# A nanobody against a YCII-related protein from Leptospira

The target is a YCII-related domain-containing protein from Leptospira, possibly just one domain of it.

Target sequence: MMKKYLFLSVGFEKPTQEIMQAWGKWFSSIKDRLADSGGHFAIGREVTRKGTIQLPLDLNSITGYIIVNAENMDQAEEIARNCPIITSLKIFEIMSAKG

Starting nanobody: QVQLVESGGGLVQAGDSLRVSCAGSGFTFSRYTLGWFRQAPGKEREFVASILPDGDTFYADSVRGRFTISRDNAESMMYLQMNSLKPEDTAVYYCAASRSEYIQVQVGNPNAYWGQGTQVTVSS

Structure prediction before any mutation:
Amino acid sequence: MMKKYLFLSVGFEKPTQEIMQAWGKWFSSIKDRLADSGGHFAIGREVTRKGTIQLPLDLNSITGYIIVNAENMDQAEEIARNCPIITSLKIFEIMSAKG
Amino acid sequence: QVQLVESGGGLVQAGDSLRVSCAGSGFTFSRYTLGWFRQAPGKEREFVASILPDGDTFYADSVRGRFTISRDNAESMMYLQMNSLKPEDTAVYYCAASRSEYIQVQVGNPNAYWGQGTQVTVSS
């Protein structure tokens, strides 16, 4: 019935008081839906067939993740509706090992 | 080994001032965002104040204008000056350190190191 959805936050900018309060309020509002309260990313690298690339920390960077429980993608999007996004929030359904 | 040690808590009367301190070791203190959180009995931990590596500060609405956070990177110390204390400020005060500038939005524990806390009690 419930599925797991990976939320990836995109974008970095220096916080303001207003934005930090908005994030705190949003996380409080969804805390009962969290399967994994996640974290913010520090140093990133991308390993490719041609070598390793140092990942930047800018408005296009993936900056963190959480995992939420939802019945379907429409509900996952509803959970994300009031997220105080910086650039965007990418949402992926995590497939079960059998599905 | 990262360590954060709070000190300076105590019992004071409403209207009094108190300064709590946090000593950090085991990490590059100047590169971390630092914060104060508090937890009253039977309540969830709440954000109080934070200070970024560049010195910018943020405060919960309930303490704005009364509390002042500061840091001394040379001594690896962070401080919270608490003025005009109210009984509602009674709590265990925790210092925290994170590489994330968004320390206030911590829902769980993965982004921060925590001290063991210091008790502040404000009697009416």

Numbering runs sequentially along each chain, not by an antibody scheme. The target site combines a helical face bearing M20, W23 and F27 with two loops, one carrying F12, K14 and P15, the other S37 and H40.

All structures and binding effects here are computed predictions, not measurements. Each round edits the best design so far, called the reference.

## Round 1: T to A at position 57, E to W at 101, V to G at 105

Binder T57 in CDR2 has no steady contact. In CDR3, E101 rests on target P15, and V105 on target W23 and F27. Predicted binding goes up, and all three edits carry forward.

The pose shifts. W101 covers target F12, P15 and H40, G105 only grazes the helix, and binder Y102 reaches target F27. The broad indole and smaller glycine may seat the loop better, but no edit is isolated.

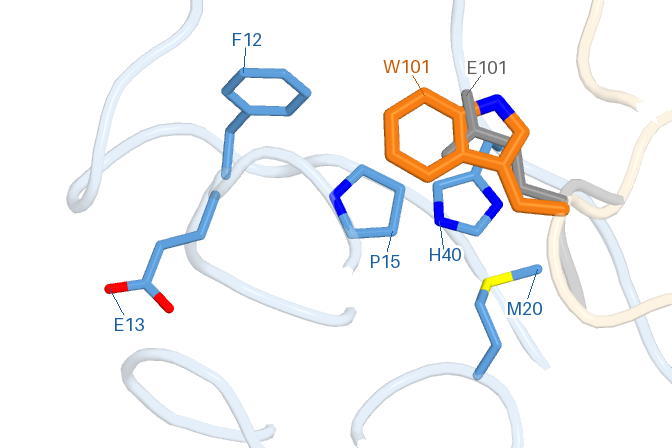
E to W at position 101 near target F12, P15 and H40, with the old binder laid onto the new pose (old side chain gray, new orange, target blue). Here and below, any dashes link polar atoms that lie close in one sampled model; the text goes by what most predictions agree on, which may be fewer bonds.

## Round 2: D to R at position 56, W to L at 101, N to Y at 109

Binder D56 forms a salt bridge with target K14, W101 covers the target's P15 patch, and N109 hydrogen-bonds to target S37. The modelled interface is likely worse than that of the reference.

R56 lies against target K14 and P15, replacing opposite charges with like ones. L101 keeps only target H40, and Y109 finds no steady partner. Any of these losses could contribute.

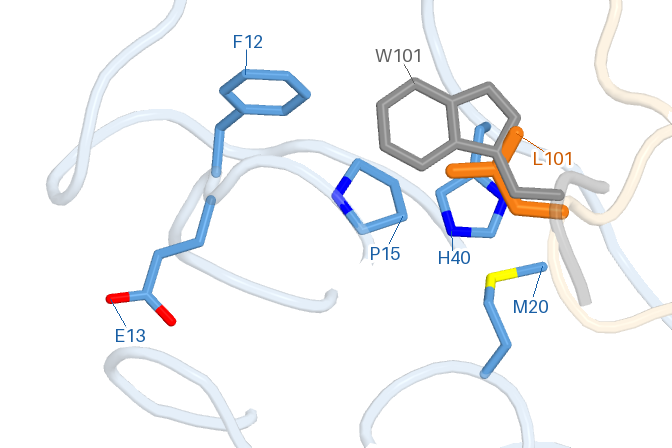
W to L at position 101, beside target F12, P15 and H40.

## Round 3: S to N at position 100

Binder S100 skims target G38, G39 and H40. The verdict is improved predicted binding, and the edit is kept.

N100 lies against target F27 and hydrogen-bonds to the backbone of target S37. Its amide apparently spans a gap that serine cannot.

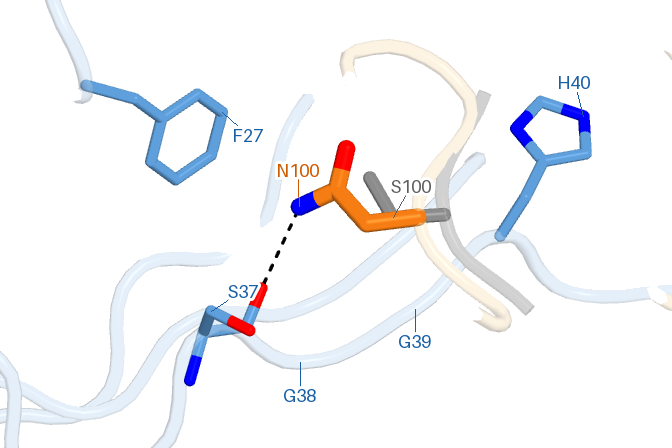
S to N at position 100, with target F27, S37 and H40.

## Round 4: S to T at position 50, G to D at 105, V to T at 107

All three binder residues touch lightly: S50 at target M20, G105 at target G24, F27 and S28, and V107 at target K31. Predicted binding drops sharply.

No reliable pose emerges. A carboxylate crowded against the helix is one possible cause.

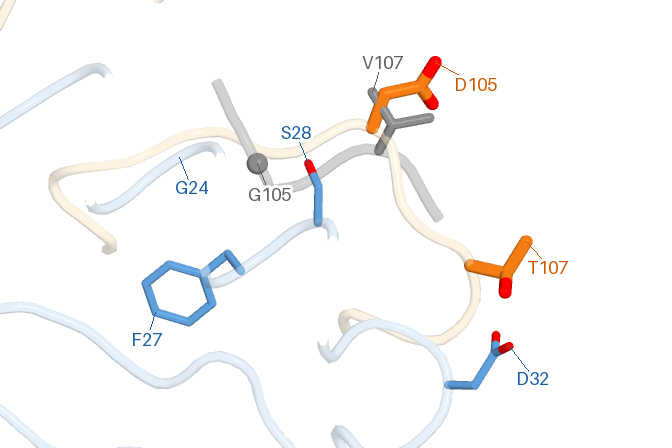
G to D at position 105 and V to T at 107, laid onto the earlier pose near target G24, F27 and S28.

## Round 5: L to S at position 52, Q to L at 104, N to G at 109

Binder L52 grazes target P15 and M20, Q104 skims the helix, and N109 hydrogen-bonds to target S37. The computed interface is far worse than that of the reference.

The variant cannot be placed with confidence. Glycine lacks the bonding amide, but the other edits may matter as much.

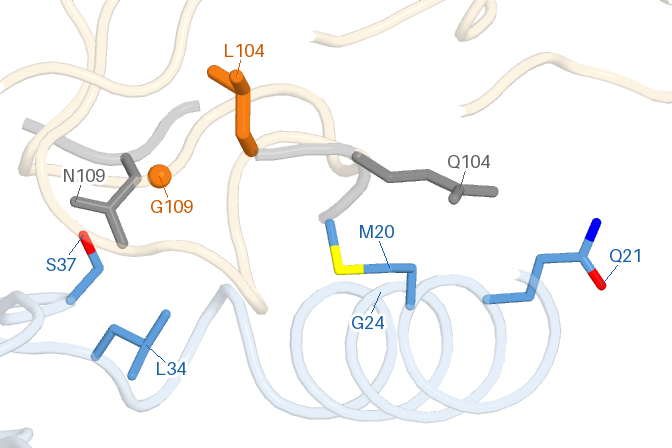
Q to L at position 104 and N to G at 109, laid onto the earlier pose near target M20, G24 and S37.

## Round 6: N to T at position 100

Binder N100 links target F27 and the S37 backbone. The verdict is greatly reduced predicted binding.

The pose becomes uncertain. Threonine, like serine, probably lacks asparagine's reach, and its branch may also crowd the loop.

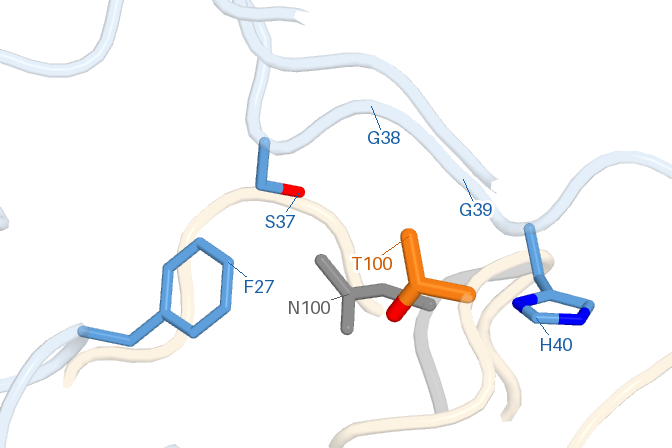
N to T at position 100, laid onto the earlier pose beside target F27 and S37.

## Round 7: S to D at position 50, W to Y at 101, G to D at 105

Binder S50 and G105 brush the helix, while W101 covers target F12, P15 and H40. Expected binding falls steeply.

Y101 retains only target H40, D105 meets target S28, and D50 still just brushes target M20. Bonds from binder D54, R99 and Q106 disappear. The smaller ring and the cost of desolvating two carboxylates may both weigh.

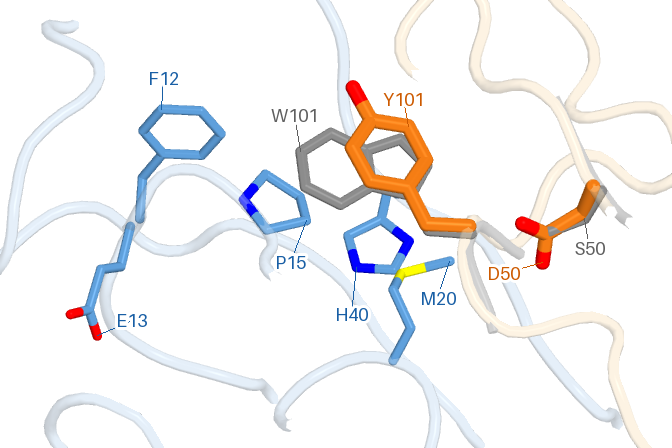
W to Y at position 101 and S to D at 50, with target F12, P15, M20 and H40.

## Round 8: N to Y at position 111

Binder N111, late in CDR3, touches target D36 and hydrogen-bonds to the backbone of target S37. The modelled interface is much poorer than the reference's.

There is no dependable pose to inspect. A bulky ring may not fit where the compact amide sits.

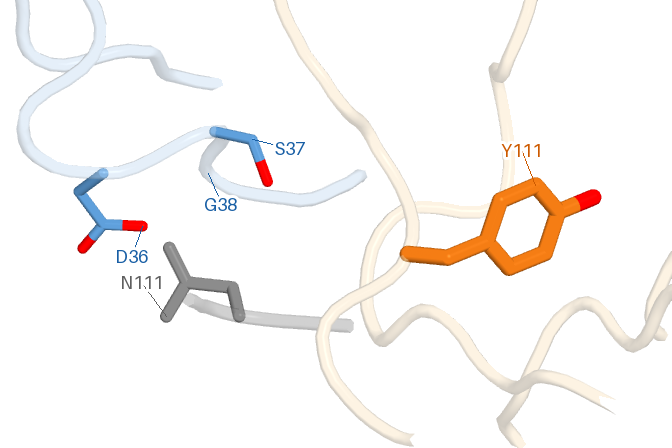
N to Y at position 111, laid onto the earlier pose near target D36, S37 and G38.

## Round 9: F to S at position 58

Binder F58 in CDR2 lies across target P15, T16, Q17 and M20. The verdict is a large loss of predicted binding.

No convincing pose remains. The phenyl ring probably provides a nonpolar anchor that serine is too small and polar to replace.

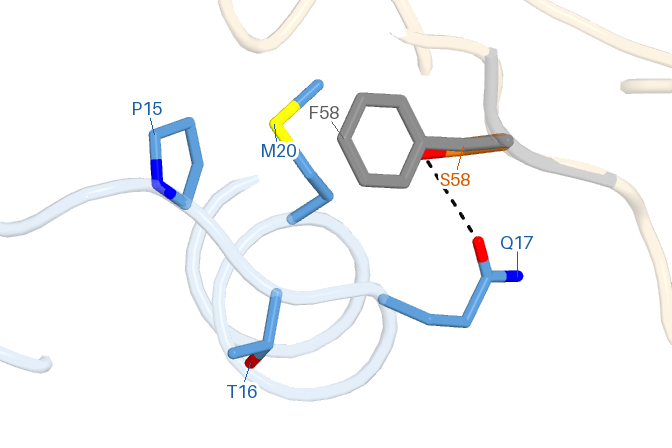
F to S at position 58, with target P15, T16, Q17 and M20.

## Round 10: Q to L at position 106

Binder Q106 in CDR3 hydrogen-bonds to target S37. Predicted binding rises, and the edit joins the reference.

L106 settles against target F27 and S37, and binder G105 gains a backbone-to-backbone hydrogen bond with target S28. These gains seem to outweigh losing glutamine's bond, the bond from binder N109 to target S37, and the salt bridge from binder D54 to target K14.

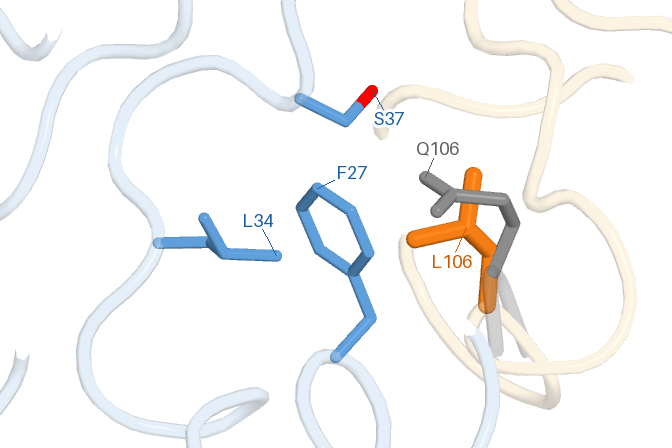
Q to L at position 106, beside target F27, L34 and S37.

## Round 11: Y to V at position 102

Binder Y102 nestles among target M20, W23, F27 and H40. The computed interface is likely worse than that of the reference.

V102 reaches only target W23 and F27, and binder G105 loses its backbone bond. Although binder Q104 now meets target M20, valine appears too small to replace the ring.

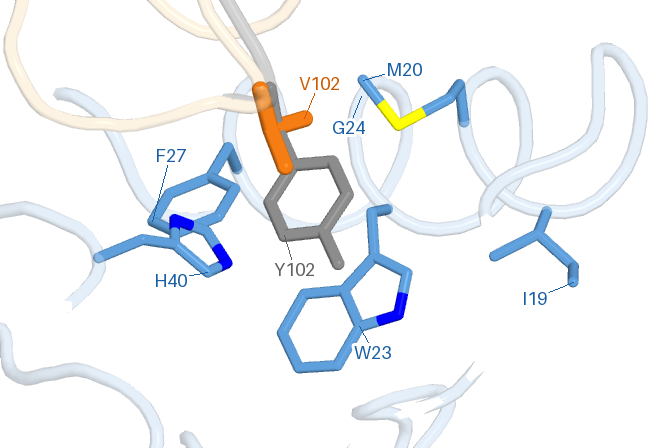
Y to V at position 102, among target M20, W23, F27 and H40.

## Round 12: L to M at position 52

Binder L52 in CDR2 now rests on target P15. The verdict is essentially unchanged predicted binding, so leucine stays.

M52 makes the same contact, as suits a similar nonpolar side chain. Binder D54 and N111 gain polar contacts without evident benefit.

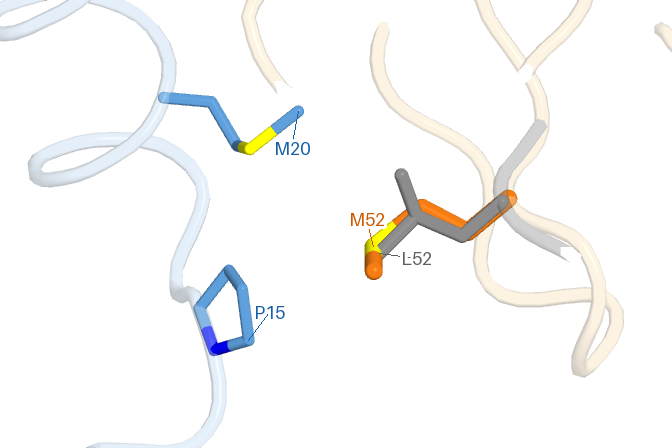
L to M at position 52, with target P15 and M20.

## Round 13: N to D at position 109

Binder N109 now only grazes target K31 and L34. Predicted binding goes up, and the edit carries forward.

D109 hydrogen-bonds to target S37, and the backbone of binder V107 bonds to target K31, while binder N111 loses some packing. The carboxylate may be the better hydrogen-bond acceptor here.

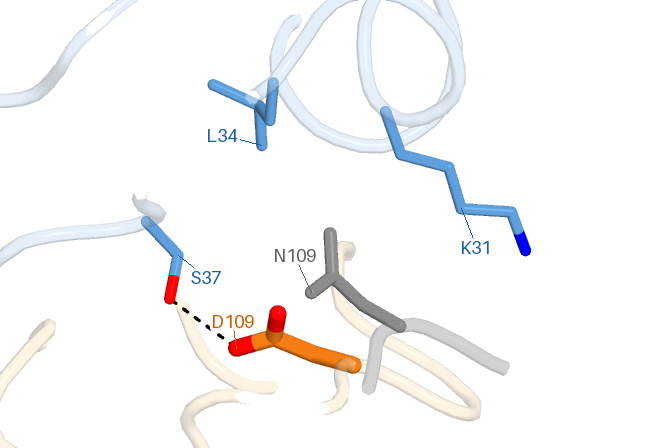
N to D at position 109, near target K31, L34 and S37.

## Round 14: G to V at position 105

Binder G105 bonds backbone to backbone with target S28. The modelled interface is far worse than that of the reference.

V105 touches target G24 and F27, but binder L106 leaves that phenylalanine, and binder V107 and N111 lose hydrogen bonds. The side chain probably props the loop away from the helix.

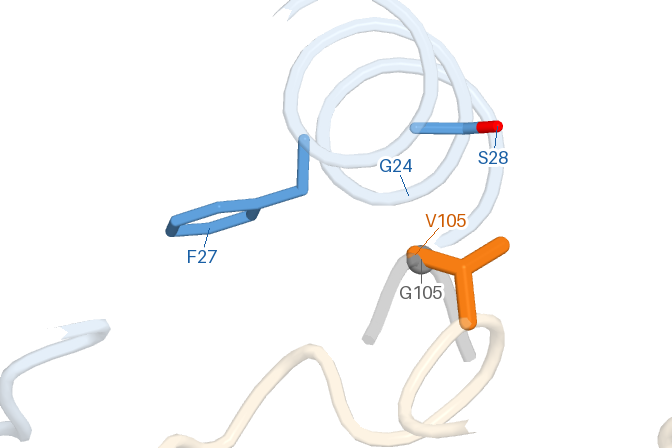
G to V at position 105, against target G24, F27 and S28.

## Round 15: G to Y at position 105

Binder G105 again starts with its backbone bond to target S28. The verdict is sharply reduced predicted binding.

Y105 rests on target G24, while binder V107 loses its bond to target K31 and framework R64 leaves target Q17. A ring, like a branched side chain, seems to obstruct close approach.

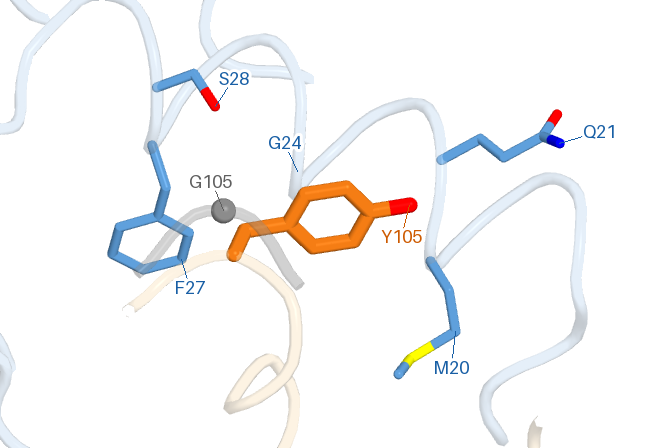
G to Y at position 105, beside target G24, F27 and S28.

## Round 16: D to E at position 54, Q to P at 104, G to V at 105

Binder D54 grazes target K14, Q104 skims the helix, and G105 bonds to target S28. Expected binding falls a long way.

E54 has no steady contact, P104 moves onto target F27, L34 and S37, and V105 merely brushes target K31. Binder V107 and N111 lose hydrogen bonds, and D109 approaches the like-charged target D36. Proline may redirect the loop, although valine alone is already costly.

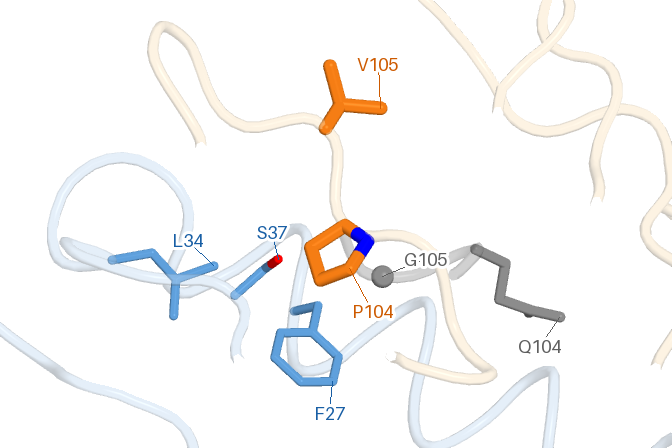
Q to P at position 104 and G to V at 105 near target F27, L34 and S37, with the old binder laid onto the new pose.

## Round 17: D to G at position 56

Binder D56 forms a salt bridge with target K14. The predicted interface is about equal to that of the reference, which keeps aspartate.

G56 makes no steady contact. The bridge apparently adds little, perhaps because water competes for both charges.

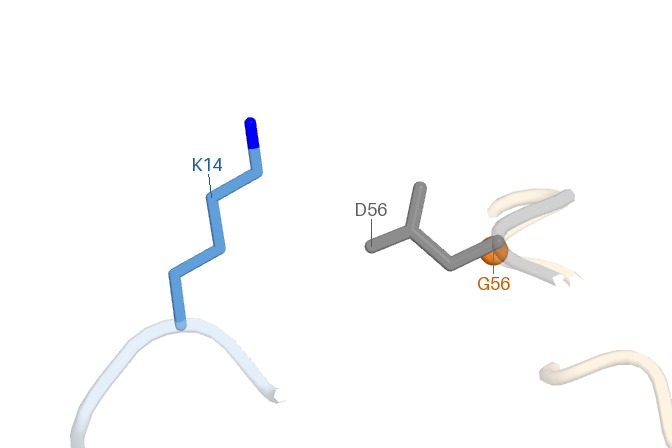
D to G at position 56, with target K14.

## The resulting design

The best design comes from round 13, and its predicted binding is far better than the start's, with a confidently modelled interface. It carries T to A at position 57, S to N at 100, E to W at 101, V to G at 105, Q to L at 106 and N to D at 109.

Final nanobody: QVQLVESGGGLVQAGDSLRVSCAGSGFTFSRYTLGWFRQAPGKEREFVASILPDGDAFYADSVRGRFTISRDNAESMMYLQMNSLKPEDTAVYYCAASRNWYIQGLVGDPNAYWGQGTQVTVSS

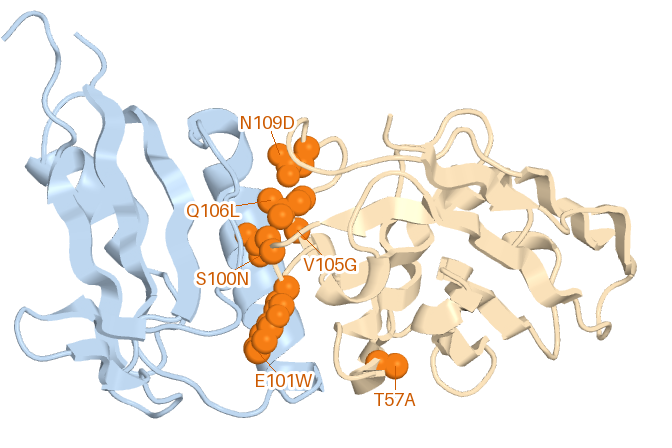
The final complex, with the target pale blue, the binder pale orange and the side chains that differ from the start as orange spheres.

## What this target wants

The predictions favor large aromatic side chains on the target's nonpolar surface. Binder F58 covers target P15 and M20, and Y102 sits among target M20, W23, F27 and H40. W101 spans target F12, P15 and H40, though its support comes only from combined edits. Leucine at binder position 106 adds cover for target F27.

Around target S37, they favor compact hydrogen-bonding groups, namely binder N100, D109 and N111. Against the helix they favor glycine at binder position 105, whose backbone meets target S28.

The changes to avoid in the binder are a side chain at 105, small replacements for the rings at 58 and 102, threonine at 100 and tyrosine at 111. Methionine at 52, or glycine in place of the salt-bridging aspartate at 56, makes little predicted difference.